Reading an antibody interface, mutation by mutation

The target is an ArnR1-like winged helix-turn-helix domain-containing protein from a Candidatus Bathyarchaeota archaeon: MVDGLAGKRRGRIEIMMDILDRASKGMNKTDIGYGANLNLNMVNGYLPLLMKRGLIVRVDGETGDIFRITQKGRKVLKNYREIEKIT

The starting binder is an antibody Fv: VH: EVQLVESGPALVKPTQTLTLTCSFSGFSLSTTHAIVSWIRQPPGKALEWLALIDTDGDSDYITYSSSLKTRLTISKDTSKSQVVLTMTNMDPVDTATYYCARVEVTGTTIRRIFDLWGRGTLVTVSS VL: QPVLTQPPSASGTPGQRVTISCSGSSSNIGSYYASWYQQVPGTAPKLLIYGNNKRPSGVPDRFSGSKSATSASLAISGLQSEDEADYYCAAPAGRYSLGAVFGGGTKLTVL

The two are predicted to dock like this:
Amino acid sequence: MVDGLAGKRRGRIEIMMDILDRASKGMNKTDIGYGANLNLNMVNGYLPLLMKRGLIVRVDGETGDIFRITQKGRKVLKNYREIEKIT
Amino acid sequence: EVQLVESGPALVKPTQTLTLTCSFSGFSLSTTHAIVSWIRQPPGKALEWLALIDTDGDSDYITYSSSLKTRLTISKDTSKSQVVLTMTNMDPVDTATYYCARVEVTGTTIRRIFDLWGRGTLVTVSS
Amino acid sequence: QPVLTQPPSASGTPGQRVTISCSGSSSNIGSYYASWYQQVPGTAPKLLIYGNNKRPSGVPDRFSGSKSATSASLAISGLQSEDEADYYCAAPAGRYSLGAVFGGGTKLTVL
Repeated sequence: MVDGLAGKRRGRIEIMMDILDRASKGMNKTDIGYGANLNLNMVNGYLPLLMKRGLIVRVDGETGDIFRITQKGRKVLKNYREIEKIT
Repeated sequence: EVQLVESGPALVKPTQTLTLTCSFSGFSLSTTHAIVSWIRQPPGKALEWLALIDTDGDSDYITYSSSLKTRLTISKDTSKSQVVLTMTNMDPVDTATYYCARVEVTGTTIRRIFDLWGRGTLVTVSS
Repeated sequence: QPVLTQPPSASGTPGQRVTISCSGSSSNIGSYYASWYQQVPGTAPKLLIYGNNKRPSGVPDRFSGSKSATSASLAISGLQSEDEADYYCAAPAGRYSLGAVFGGGTKLTVL
């Protein structure tokens, strides 16, 4: 159960893609949460997974880290969007 | 051991275009990504940041100094493990030592600092 | 004009403690980590301090950094003759930028 406020539940993959989309131009953790409709605990759970998979990198910051999509992440997001169009 | 080496002309005439190359040794950009910045230093003066490229893909990850962006182009040649800077319309005030430097990446974290510098190359602009 | 302001020079005698200031604004030092670079004359700069107060491997612990509000400070305790160099502070150029702004530099003389 990762969200219920949007009127339907998102699968784990959809949530990960929403995070990647928000990270396209770099975004802090709080704004990723708002943009992807996730609480902080959920964001803290997904970001390390995405980083371990090489889809997102952390830009070290004092007032908050910036998370930015990698080229691998962009390819994954593009492929997901193409698959989503046919389903 | 990873090293950066700058190369380019020592002398350029006013109005000419400068082309500088930053070559990596000790690894290959075809298999390893780097974030590379160009920084210059006029004789006896302060460091000035110029441009940056993240070699993790296409040109979406390029940034230029706002004051010089109309004169600068940065690109990569991953097959040669090189990053190239061009600067148009050179002027005597552009006389400087030009450095390339690596932005530190530790695991999956980018620190906005330069942890490795080339030795620099002096470019003199005169008639 | 440099965005980050440093005194143009500093001096000390061996064994003393010297500090070098770096004045910025809320748009740089006040919002982002400060870093420091040492440049021995005739050589390339070398990373000395990052993350306001952290030392990379190989930098002696007599070098320390700190930050308060919009100002950063480099301190060198137990000053040695080889510490004679130019010192530059730096910070990110903006929130989403991997670019940097540098201070004007401080020439440290060891008397």

The site spans the target's V57 to E62 strand and loop, the stretch from I66 to K78, and the S24 to N28 loop. Antibody residues carry HC (heavy chain) or LC (light chain) and are numbered sequentially along each chain; unprefixed residues are the target's. All structures and effects on binding here are computed, not measured. Each trial modifies the incumbent, the best design so far.

Q: In CDR-H3, HC I110 rests on V59 and makes backbone hydrogen bonds with R58 and D60. In CDR-L1, LC Y33 lies against D60, G61 and E62. Do HC I110G and LC Y33P together help or hinder?

A: They are predicted to hinder greatly, and no reliable bound arrangement emerges. Glycine may loosen the backbone pairing and proline may distort its loop, but their effects cannot be separated.

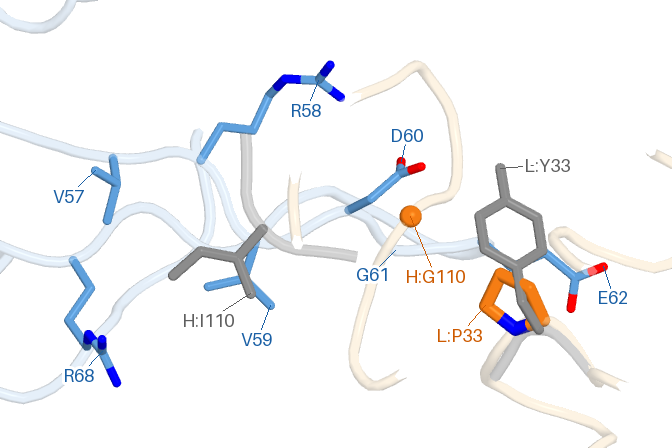
HC I110G and LC Y33P overlaid on the earlier pose near V57 to E62, with old side chains gray, new ones orange and target residues blue. Here and below, any dashes link polar atoms that lie close in one sampled model; only those that persist from model to model count as bonds in the text.

Q: HC V105, in CDR-H3, has no steady target contact. Should HC V105L go into affinity maturation?

A: Yes; it boosts predicted binding and becomes the incumbent. The leucine makes no steady contact either, so contacts do not explain the gain.

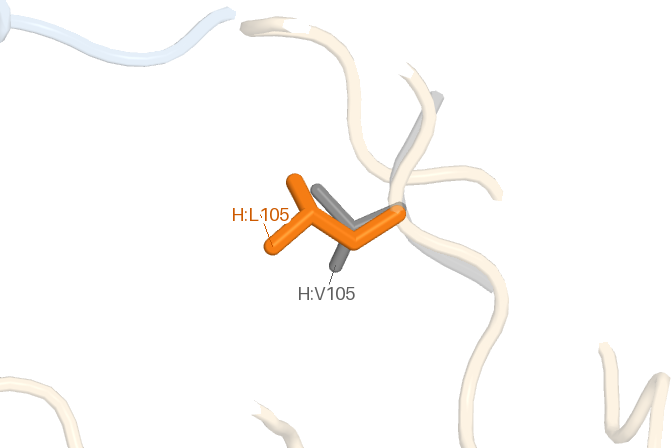
HC V105L, with no target residue close enough to draw.

Q: LC Y33 now lies against G61 and E62. Does binding rise after LC Y33R?

A: No, predicted binding falls sharply. Arginine forms a salt bridge with D60 and touches E62, but leaves G61. A flat ring probably fits this loop better than a flexible chain, even a favorably charged one.

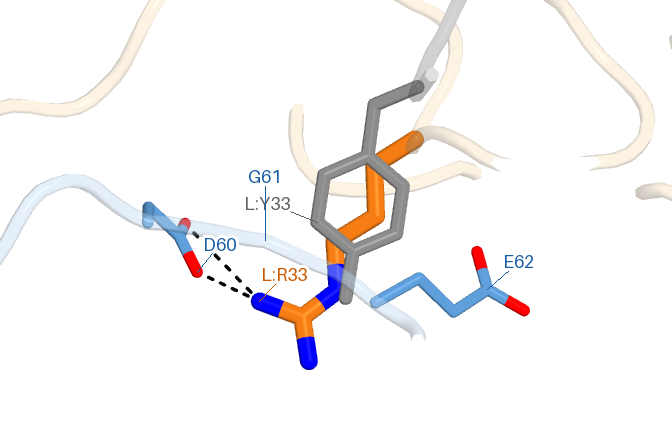
LC Y33R beside D60, G61 and E62.

Q: LC N52, in CDR-L2, hydrogen-bonds to E62, which LC Y33 also touches. Does combining LC Y33R and LC N52D make a weaker or stronger partner?

A: Much weaker, by prediction. The arginine touches only E62, and the aspartate has no steady contact, plausibly repelled by that glutamate. HC R112 gains a hydrogen bond to the D60 backbone, while HC T109 loses its bond to R58.

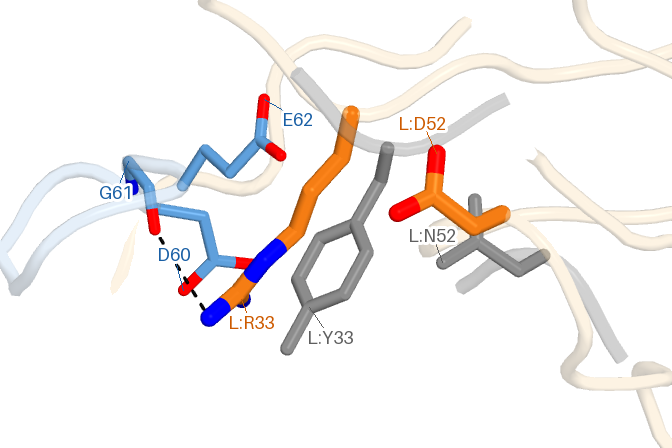
LC Y33R and LC N52D near D60, G61 and E62.

Q: HC I110 sits on V57 and V59, its backbone paired with R58 and D60. How does HC I110V fare against the incumbent?

A: It fares worse in the model. The same contacts persist, so the reason is uncertain; the shorter side chain may cover this hydrophobic patch less fully.

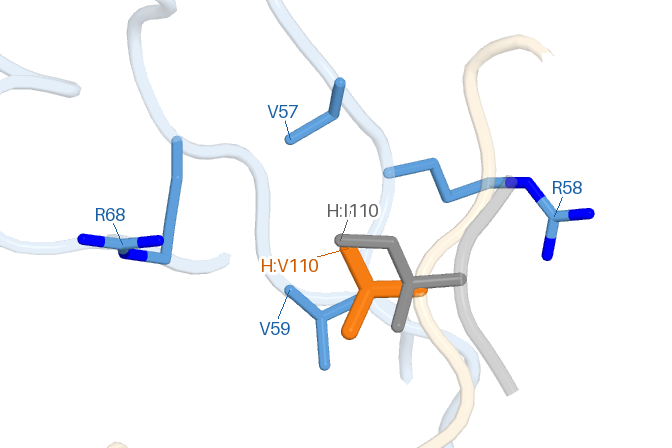
HC I110V beside V57, R58 and V59.

Q: In CDR-H2, HC D56 touches T70 and Q71 and hydrogen-bonds to the Q71 backbone. LC Y33 rests on G61 and E62. What is your verdict on HC D56G with LC Y33F?

A: A large predicted hindrance. Phenylalanine covers D60 through E62, but glycine only grazes Q71, and HC T109 loses its hydrogen bond to R58. Removing the aspartate side chain may be costly, though the missing tyrosine hydroxyl could matter too.

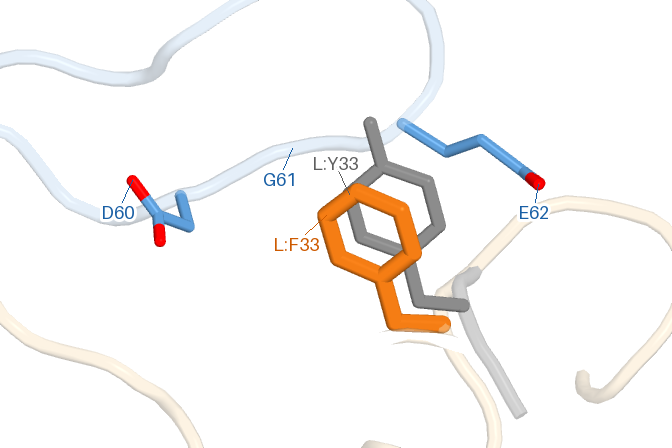
LC Y33F beside D60, G61 and E62.

Q: Return to HC I110, on V57 and V59. Does HC I110W belong in affinity maturation?

A: No; it severely undermines predicted binding, and the model cannot place the antibody with confidence. Tryptophan is probably too bulky where the two backbones must approach closely.

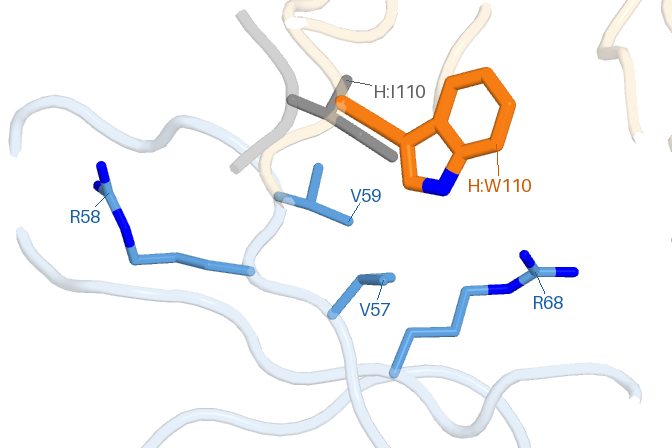
HC I110W near V57, R58, V59 and R68.

Q: HC D56 contacts T70 and Q71, while HC Y61, also in CDR-H2, only brushes R68. Does binding rise after HC D56L with HC Y61D?

A: Yes, predicted binding rises, and this pair joins the incumbent. Leucine settles against I69, T70 and R74; aspartate touches K25 and forms a salt bridge with R68. HC H33 now meets T70 and Q71, though HC T108 leaves M51 and HC T109 leaves R58. Nonpolar packing and charge pairing both plausibly contribute, but neither mutation is tested alone.

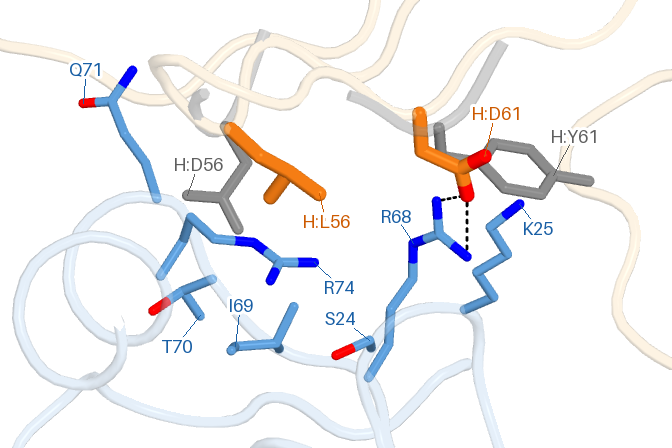
HC D56L and HC Y61D near K25, R68, I69, T70 and R74, with the old binder overlaid on the new pose.

Q: HC I110 still covers V57 and V59 and pairs with the target's backbone. Is the HC I110L variant a weaker or stronger partner?

A: Stronger, the model suggests, and it becomes the incumbent. Leucine keeps V57 and the backbone bonds but gives up V59. HC T108 regains M51, and LC Y96 hydrogen-bonds to the N28 backbone. Moving the branch point outward may let the loop seat more comfortably.

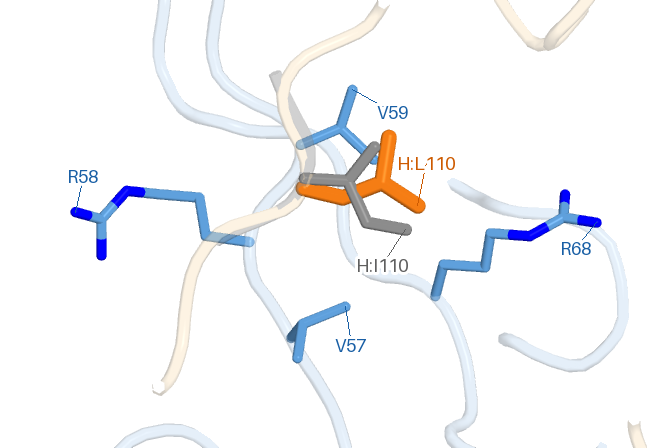
HC I110L beside V57, R58 and V59.

Q: HC L56 nestles against I69, T70 and R74. How does HC L56R compare with the incumbent?

A: It is predicted to fare far worse. The antibody shifts, arginine barely reaches G54, and HC H33 loses T70 and Q71, despite new contacts from HC T109 and LC Y96. A long cation probably sits poorly near R68 and R74.

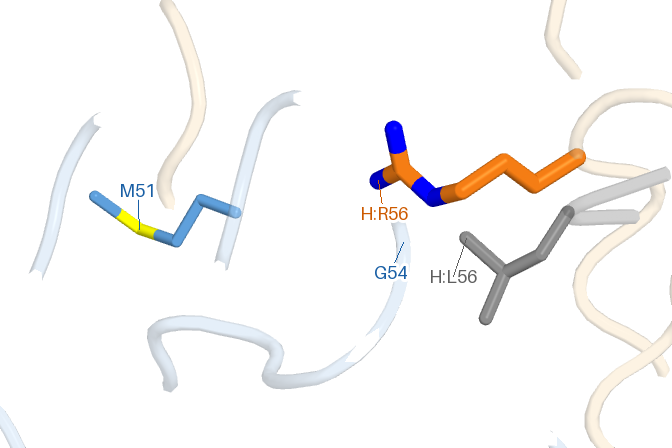
HC L56R with M51 and G54, the old binder overlaid on the new pose.

Q: In CDR-H1, HC H33 touches T70 and Q71 and hydrogen-bonds to the Q71 backbone. Is HC H33D a help or a hindrance?

A: A major hindrance, as modelled. Aspartate scarcely touches either residue, and HC L56 slips from I69 and T70 onto Q71. A new salt bridge from HC D61 to R74 does not compensate. The histidine ring seems to hold this region in register.

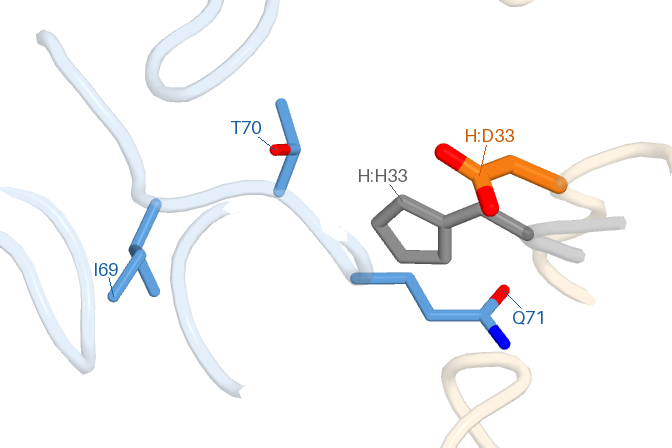
HC H33D near I69, T70 and Q71.

Q: Consider HC L56 again, against I69, T70 and R74. Should HC L56W be carried forward?

A: No; expected binding drops steeply. Tryptophan rests on Q71 instead, and HC H33 loses its hold there, although HC D61 pairs with R74. The large ring apparently cannot fit where leucine does.

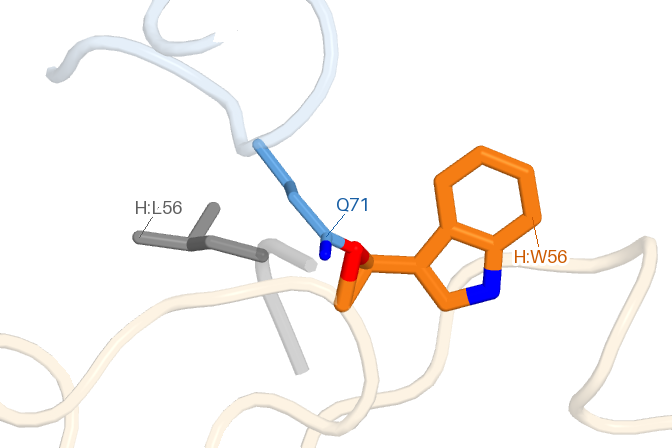
HC L56W beside Q71, with the old binder overlaid on the new pose.

Q: HC R111, in CDR-H3, lies against D60 and forms a salt bridge with it. Does binding rise after HC R111T?

A: No, it falls in the prediction. Threonine hardly touches D60, presumably lacking the reach, and has no charge to pair with it.

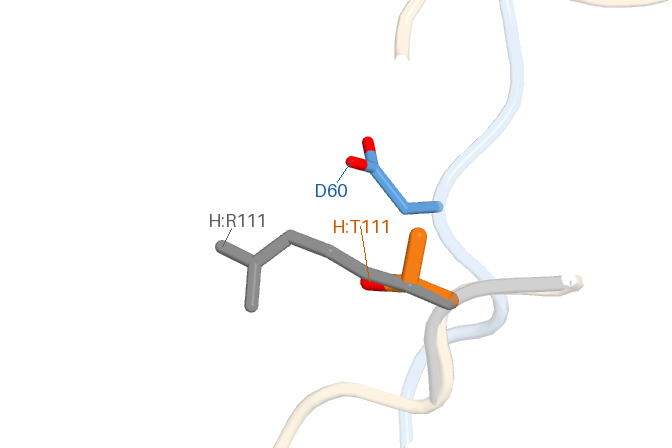
HC R111T beside D60.

Q: HC L56 contacts I69, T70 and R74; HC L110 touches V57 and pairs with the R58 and D60 backbone. Do HC L56W and HC L110R make a weaker or stronger partner?

A: Far weaker by prediction, with no trustworthy pose. The tryptophan is already unfavorable alone, so the arginine's share is unknown, though a charge seems ill suited to the valine patch.

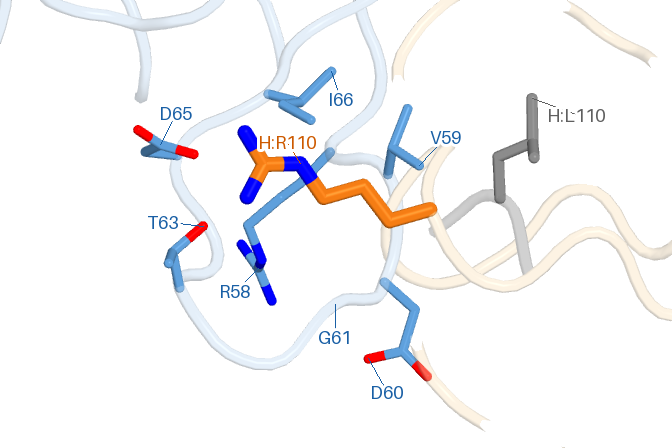
HC L110R overlaid on the earlier pose near R58, V59, D60 and I66.

Q: HC L105 now touches V57, and HC L56 retains I69, T70 and R74. How does HC L56K with HC L105I fare?

A: Worse than the incumbent, as computed. Lysine keeps I69 and R74 and hydrogen-bonds to the S24 backbone, but brings its positive charge near R68. Isoleucine only skims V57, and backbone bonds to R74 and N28 disappear elsewhere. Repulsion, poorer packing or both may be responsible.

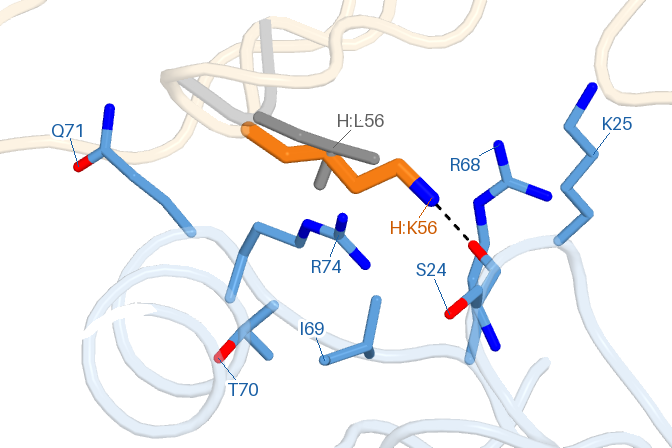
HC L56K among S24, R68, I69 and R74.

Q: LC Y33 covers D60 through E62 and hydrogen-bonds to the G61 backbone, while HC L56 sits on I69, T70 and R74. What is your verdict on HC L56F with LC Y33S?

A: A large hindrance to predicted binding. Phenylalanine moves to Q71 and K72, serine barely meets E62, and HC H33 and HC T55 lose their hydrogen bonds to Q71, though HC S59 gains one. A misfitting ring on one chain and a missing ring on the other could each contribute.

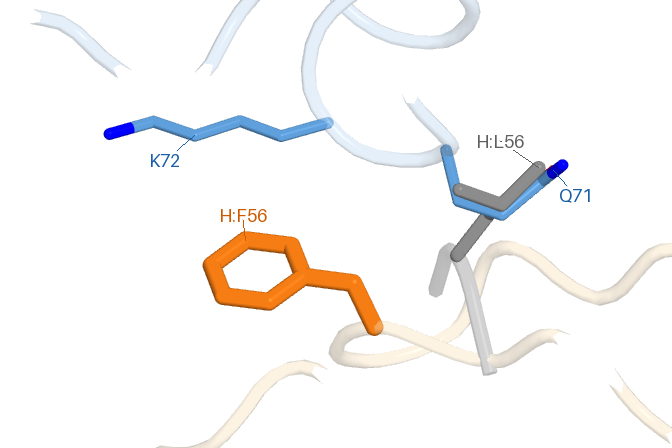
HC L56F beside Q71 and K72, with the old binder overlaid on the new pose.

The best design carries HC D56L, HC Y61D, HC V105L and HC I110L. Its interface is confidently modelled, and its predicted binding is far better than the starting antibody's: VH: EVQLVESGPALVKPTQTLTLTCSFSGFSLSTTHAIVSWIRQPPGKALEWLALIDTLGDSDDITYSSSLKTRLTISKDTSKSQVVLTMTNMDPVDTATYYCARVELTGTTLRRIFDLWGRGTLVTVSS VL: QPVLTQPPSASGTPGQRVTISCSGSSSNIGSYYASWYQQVPGTAPKLLIYGNNKRPSGVPDRFSGSKSATSASLAISGLQSEDEADYYCAAPAGRYSLGAVFGGGTKLTVL

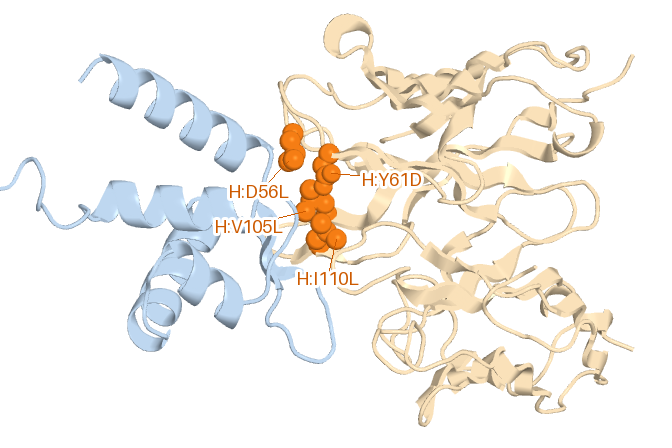
The final complex, with the target pale blue, the binder pale orange and the mutated side chains as orange spheres.

What does this target want? The predictions favor CDR-H3 pairing its backbone with R58 and D60, with leucines at HC 105 and HC 110 beside V57. At the acidic D60 to E62 loop, they favor HC R111 for its salt bridge and LC Y33 for its ring, with LC N52 and LC K67 meeting E62. Around I69 to R74, they favor histidine at HC 33 and leucine at HC 56, the latter introduced together with HC D61. That aspartate and HC D54 pair with R68, while HC D58 pairs with K78.

The predictions argue against shrinking HC 110 or making it bulky, placing large rings or positive charges at HC 56, and replacing HC H33 with aspartate. They also disfavor trading LC Y33 for arginine: a new salt bridge need not repay the loss of a good fit.